A nanobody against a Burkholderiales response regulator

A glutamate projects from a helix of the target, near the exposed edge of a strand, and marks out an acidic site. The target is a two-component system response regulator from Burkholderiales, possibly just one domain of it. All structures and binding outcomes here are computed, not measured.

Target sequence: MRTLFVEDNAELREQIGELLAEEGLAVVDCDCAEDALRLYTTQRFDLVITDVSLPQMSGIDLARAILRAQPGAWVVFLSGYALGENLSSFGPHVRALLKPFELEQLQALVEAVRASCSLRA

Starting nanobody: QVQLVESGGGLVQAGDSLRLSCAASGRTLRFLLQGWFRQALGKEREFVAVIVVIDDKTYYTDSVKGRFTISRDNAKNTVYLQMNSLKPEDTAVYYCARAARERGGKYDTTSAYDYWGQGTQVTVSS

Here is the predicted structure of the unmutated complex.
Amino acid sequence: MRTLFVEDNAELREQIGELLAEEGLAVVDCDCAEDALRLYTTQRFDLVITDVSLPQMSGIDLARAILRAQPGAWVVFLSGYALGENLSSFGPHVRALLKPFELEQLQALVEAVRASCSLRA
Amino acid sequence: QVQLVESGGGLVQAGDSLRLSCAASGRTLRFLLQGWFRQALGKEREFVAVIVVIDDKTYYTDSVKGRFTISRDNAKNTVYLQMNSLKPEDTAVYYCARAARERGGKYDTTSAYDYWGQGTQVTVSS
């Protein structure tokens, strides 16, 4: 599964990026939403994982731009605070993880995406 | 966990060819960058070549373009560097490097890579 991962904090980007790769994801990371959107429009991704708090363009802004182009896209927000319960307004495959999160939470999300991708094949 | 082992280095004369190999063993990971760096005596490790696995595109430092070719064999989990028309300036320890992630699309810096081999010496005499 090709995964776009967006996190501006360099240490967290390395730590979480390693966890994602260990789960078998093909991870392309970047440190801002603007670069992430450019990558998204030039490459194919099965999953987008984005921190909410990014410099300039937020992870929410990124998700809206992606979901406008791909309404069924899988988008997972990483947040240090609860986002409220309105994730369904973004799209059917939008989820959130509250930082810090347990490895089992990440594994469950990855499996849900894998199951969805297998059904589309 | 992941071990990279280079082979194929040696002492050759200018104009000769060598093929370096880099085999991976240990934990199964999907590598997205597979490349080569080199370090001449007294210098920093410098980028030589890379395969970006997502699209199979290859990139080379300018000094080796047209002489070196990077390739891979997925079944053997092995990356090759074919080095033709070798020059004394190519004398270095050659390191293979791999990354399980692409960091902002960067590929020509050591910080883009997670796994390194121990290196193999290539010496090109005039």

Numbering is sequential along each chain and follows no antibody scheme. That glutamate is target E14, and the strand carries target A26 to C30, with the binder's CDR3 lying alongside. Each step makes swaps in the reference, the best binder so far, and is compared with it.

Q: Would R27->S/R30->Y outcompete the reference for the target?

A: No, it is predicted to lose. These CDR1 arginines only graze target E22 and M1, yet without them the binder has no reliable placement. Such faint contacts do not explain the loss, though less positive charge may matter near an acidic surface.

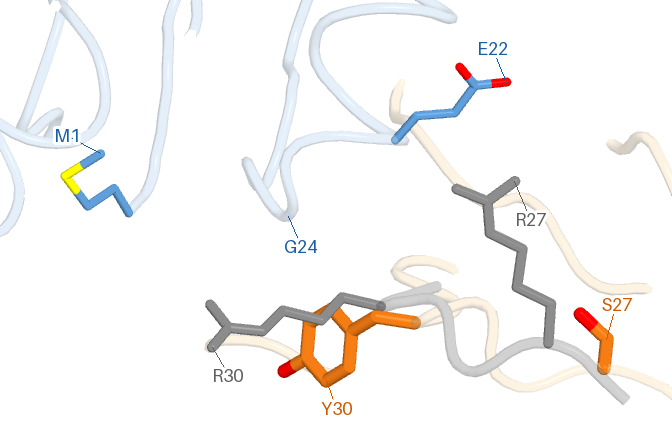
R27->S/R30->Y near target M1, E22 and G24, with old side chains gray, new ones orange and target residues blue. These views use one predicted model apiece and draw its polar contacts as dashes; only those that persist from model to model count as bonds in the text.

Q: Should I prioritize R101->L/R103->Y when choosing binders to make?

A: No, predicted binding falls. In CDR3, R101 forms salt bridges with target E14 and D29, hydrogen-bonds to the E14 backbone and lies against G17 and V27. Binder R103 also pairs with target E14. Leucine and tyrosine cannot supply those charges, which may be why no clear pose emerges.

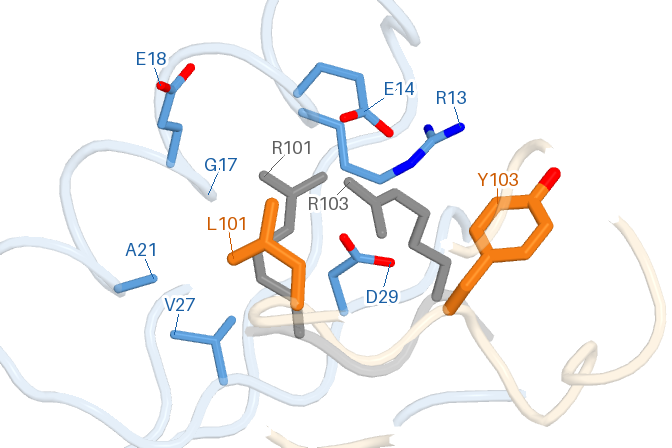
R101->L/R103->Y laid onto the reference pose, by target E14, G17, V27 and D29.

Q: Would R101->Y/E102->I/T110->V make a stronger or weaker binder?

A: Weaker, by prediction, with an uncertain pose. All three sit in CDR3. E102 hydrogen-bonds backbone to backbone with target V27 and D29, while T110 has no lasting contact. Losing the salt bridges of R101 is a likely cause, but it is not isolated.

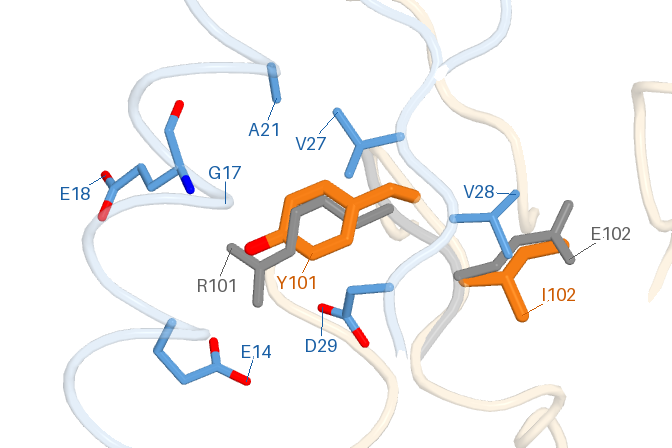
R101->Y/E102->I laid onto the reference pose, by target E14, V27, V28 and D29.

Q: Would E102->D/R103->Y beat the reference?

A: No, it is expected to lose, and its position on the target is unresolved. Aspartate keeps the charge at binder position 102 but offers less side chain to rest against target V28. Tyrosine gives up the R103 salt bridge to target E14. Either could contribute.

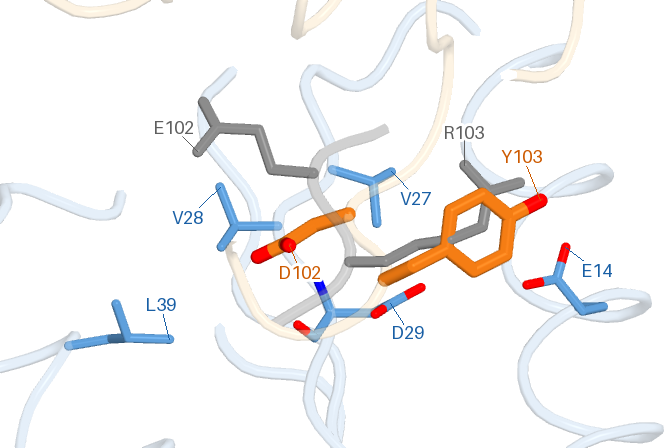
E102->D/R103->Y laid onto the reference pose, by target E14, V28 and D29.

Q: Does R30->L/L32->Y/R103->A deserve priority?

A: No, computed binding drops, and no dependable pose remains. L32 in CDR1 rests against target A26, where tyrosine may be too bulky. The binder also sheds two positive charges, including that of R103 beside target E14, so the cause is unclear.

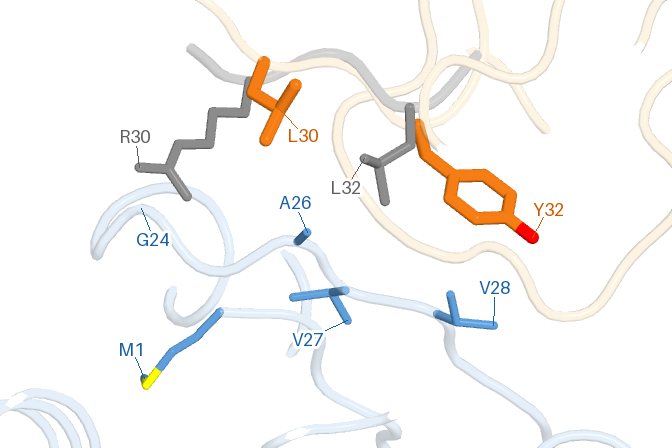
R30->L/L32->Y laid onto the reference pose, by target M1, G24 and A26.

Q: Is the binder stronger or weaker with R30->H/R103->Y?

A: Weaker in the prediction, again without a trustworthy placement. R30 only brushes target M1, whereas R103 pairs with target E14 and leans on D29. Tyrosine and a mostly neutral histidine probably suit this acidic surface less well than arginines.

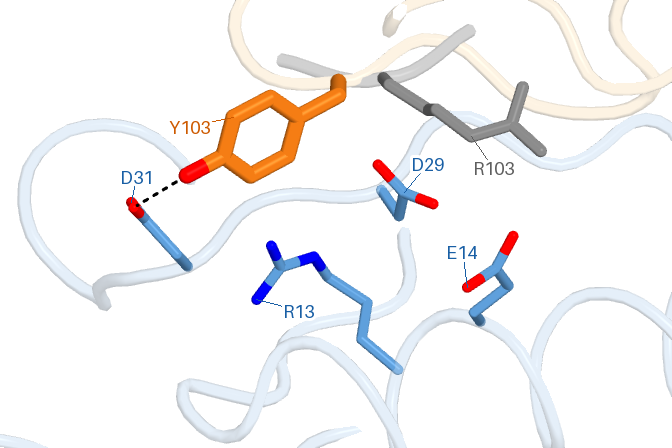
R103->Y near target R13, E14, D29 and D31.

Q: Could L32->I/R101->H outcompete the reference?

A: No, it is modelled as losing, with its pose in doubt. Isoleucine changes the shape presented to target A26. Histidine lacks the reach and dependable charge that let R101 span target E14 and D29, which may be the greater cost.

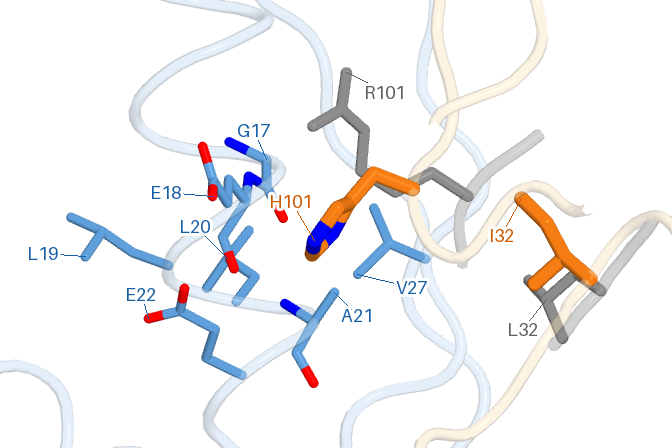
L32->I/R101->H laid onto the reference pose, by target G17, E18, A21 and V27.

Q: Should I prioritize I54->L/A100->R/E102->I?

A: Yes, predicted binding rises, and this becomes the reference. In CDR3, A100 hardly reaches target A21, but arginine extends to a salt bridge with target E22. I102 keeps the backbone bonds to target V27 and D29 and sets a hydrophobic side chain against V28. L54 in CDR2 touches target R2, as isoleucine did. Adding a positive charge and removing a negative one plausibly suits the site, though no single swap can claim the gain.

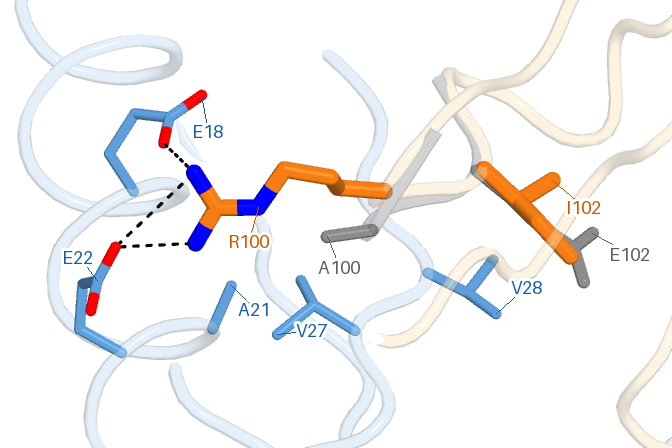
A100->R/E102->I near target E18, A21, E22, V27 and V28.

Q: Would you call the binder stronger or weaker after G104->N/D108->F?

A: Stronger, as computed, and both CDR3 swaps are kept. N104 preserves glycine's backbone bond to target D29 and adds a side chain that nestles against target C30 and L39. Position 108 has no steady contact either way. The added packing may help, as may the loss of another acid.

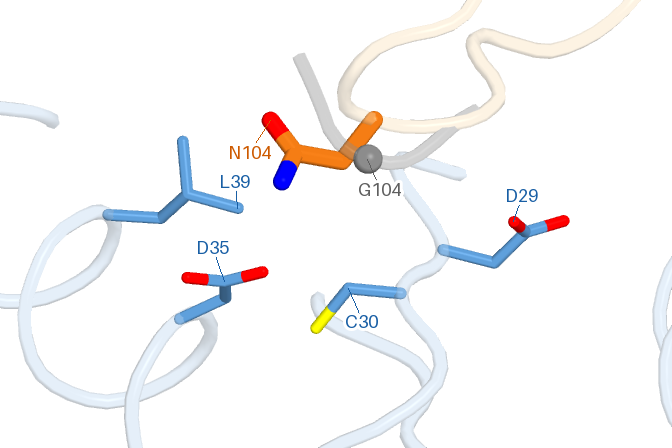
G104->N near target D29, C30, D35 and L39.

Q: Would L54->D/R100->H win out over the reference?

A: No, it is predicted to lose by a wide margin. D54 gains a salt bridge with target R2 and touches A26, and binder N104 finds the backbone of target D31. But R100, which in this reference pairs with both target E18 and E22 and bonds to the A21 backbone, becomes a histidine that merely skims E18 and A21. Binder R27 also loses a salt bridge to target E22. The new contacts apparently cannot make up for this.

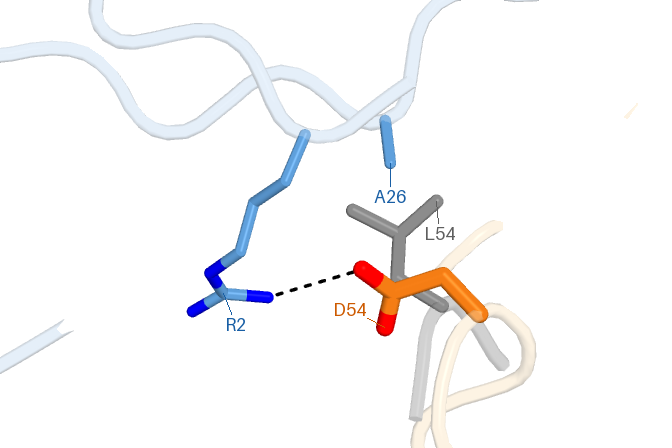
L54->D by target R2 and A26, with the old binder laid onto the new pose.

Q: Is R30->K/R101->W/N104->H worth making early?

A: No, predicted binding falls sharply, and the binder adopts a different pose. W101 leaves the acidic pair for a largely hydrophobic patch including target L19, F101, L103 and L106. K30 pairs with target E14, where R30 had bonded to the target G24 backbone. H104 abandons the strand for target E102. The original anchoring seems to be worth more than these replacements.

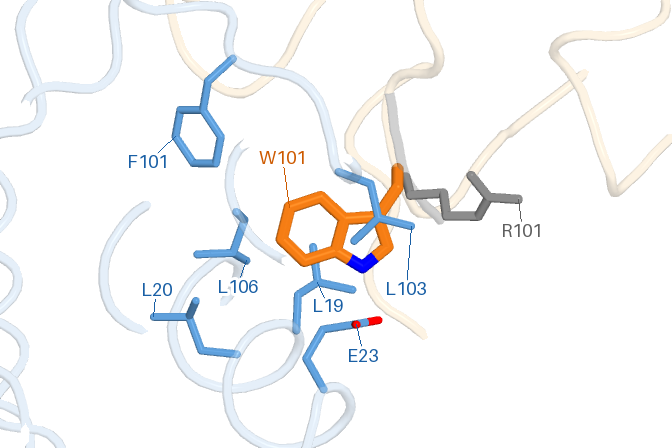
R101->W by target L19, F101, L103 and L106, with the old binder laid onto the new pose.

Q: Does V52->N/A112->G give a stronger or weaker binder?

A: Stronger, in the prediction, so it is the new reference. Neither position 52 in CDR2 nor 112 in CDR3 holds a contact with the target, before or after, and the salt bridge from binder R27 to target E22 disappears. The contacts do not explain this gain.

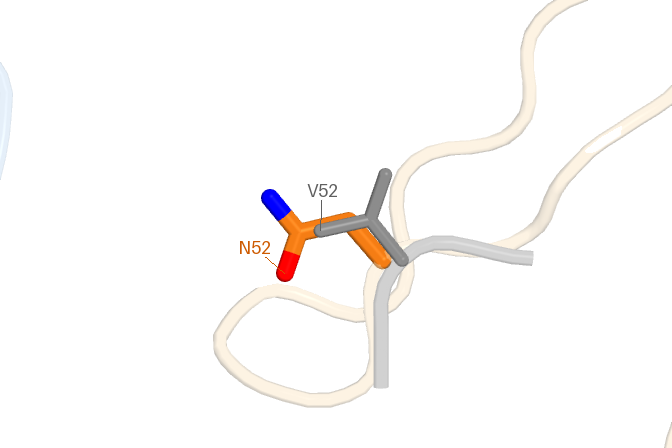
V52->N, with no target residue close enough to draw.

Q: Would V53->S/Y107->E outcompete the reference?

A: Yes, plausibly it would, as modelled, and both swaps carry forward. These CDR2 and CDR3 positions also stay out of steady contact, but binder R27 regains its salt bridge with target E22. An indirect effect on loop shape is possible. Adding an acid away from the interface is evidently tolerated here.

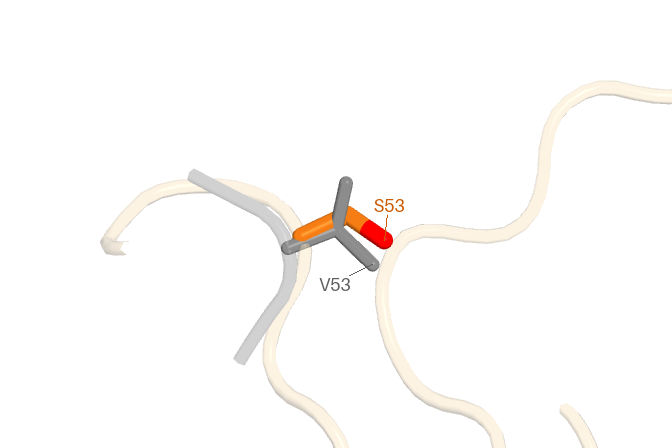
V53->S, with no target residue close enough to draw.

Q: Should R30->F/R103->S move up my list?

A: No, expected binding drops steeply, and the binder cannot be placed with confidence. Phenylalanine has no side-chain donor to replace the R30 hydrogen bond to the target G24 backbone. Serine is short and uncharged, so it cannot reproduce the R103 salt bridge with target E14. Both losses may count.

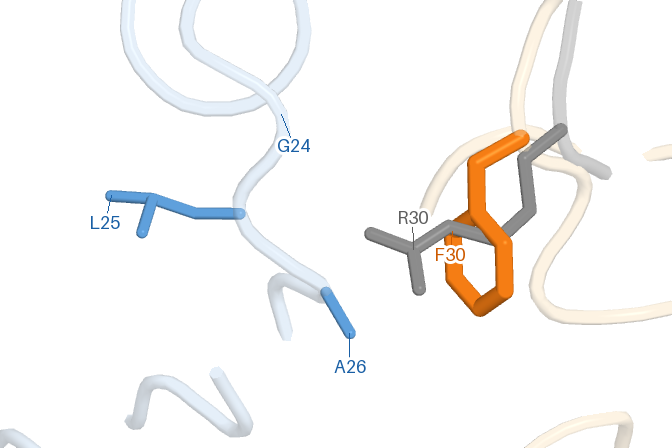
R30->F near target G24, L25 and A26.

Q: Would L54->I/R103->Y leave the binder stronger or weaker?

A: Much weaker, by prediction. Y103 still leans on target D29, but the salt bridge to E14 is gone. Binder R101 slips from its packing against target E14 and touches A21, which binder R100 no longer rests on. I54 still meets target R2 but lacks the backbone hydrogen bond of L54. Every variant lacking R103 has lost, which suggests its charge matters, although it is never swapped alone.

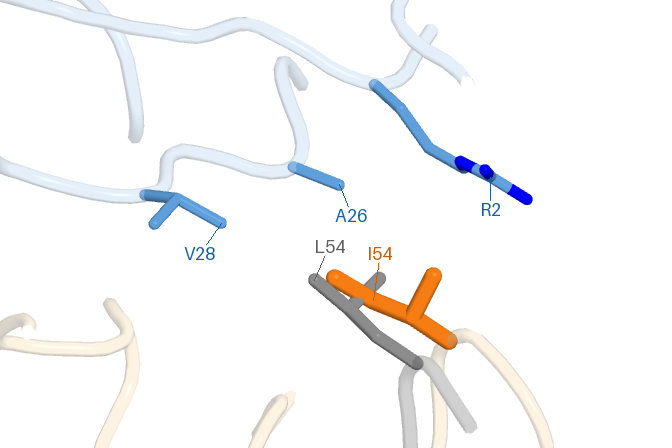
L54->I near target R2, A26 and V28.

Q: Would L32->I/K106->G beat the reference?

A: No, it is predicted to fall far behind. Removing K106 from CDR3 relieves a like-charge approach to target R13, and I32 still touches target A26, now joined by binder L54. However, the hydrogen bonds from binder R30 to target G24 and from binder L54 to target R2 vanish. Isoleucine's branching may shift CDR1, or glycine may loosen CDR3.

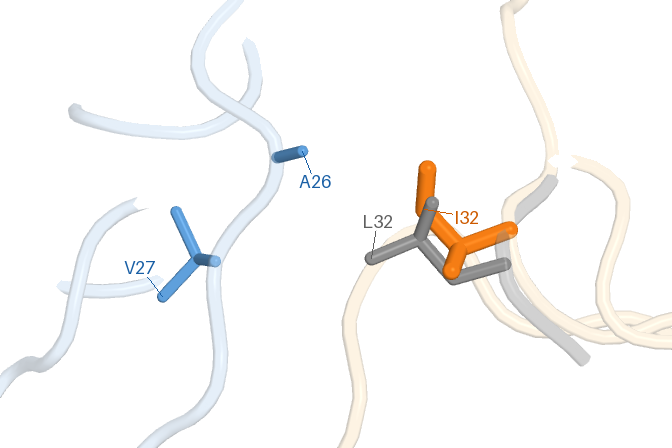
L32->I near target A26 and V27.

The best design overall is the reference reached with V53->S/Y107->E. It carries V52->N/V53->S/I54->L/A100->R/E102->I/G104->N/Y107->E/D108->F/A112->G and is predicted to bind far better than the start, with a confidently modelled interface.

Final nanobody: QVQLVESGGGLVQAGDSLRLSCAASGRTLRFLLQGWFRQALGKEREFVAVINSLDDKTYYTDSVKGRFTISRDNAKNTVYLQMNSLKPEDTAVYYCARARRIRNGKEFTTSGYDYWGQGTQVTVSS

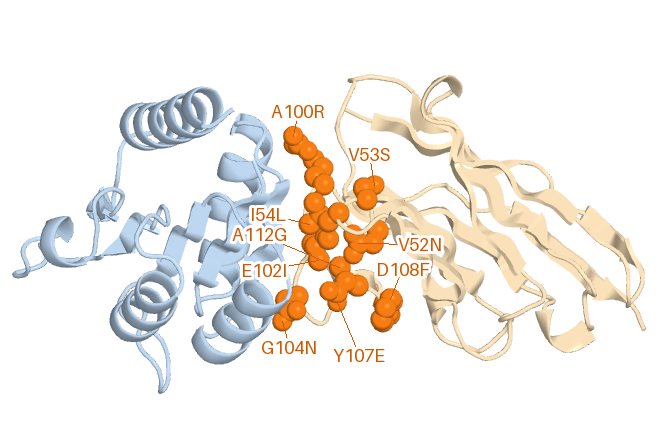
The whole final complex, with the target pale blue, the binder pale orange and side chains that differ from the start as orange spheres.

Q: What does this target want from a binder?

A: The predictions favor a CDR3 that pairs backbone to backbone with the target's strand while arginines reach the surrounding acids. Binder R100 serves target E18 and E22, R101 spans target E14 and D29, and R103 adds to the hold on E14. Along the strand, the favored design has hydrophobic I102 against target V28 and compact N104 against target C30 and L39. At the edge, binder R27 meets target E22, R30 bonds to the target G24 backbone, and leucines 32 and 54 rest against target A26 and R2.

The predictions argue against trading those arginines for aromatic, small or otherwise neutral residues, and against replacing L32. They also discourage chasing one new salt bridge, or relieving one like-charge contact, at the expense of existing bonds. Because every step combines swaps, these preferences are inferred from the pattern as a whole.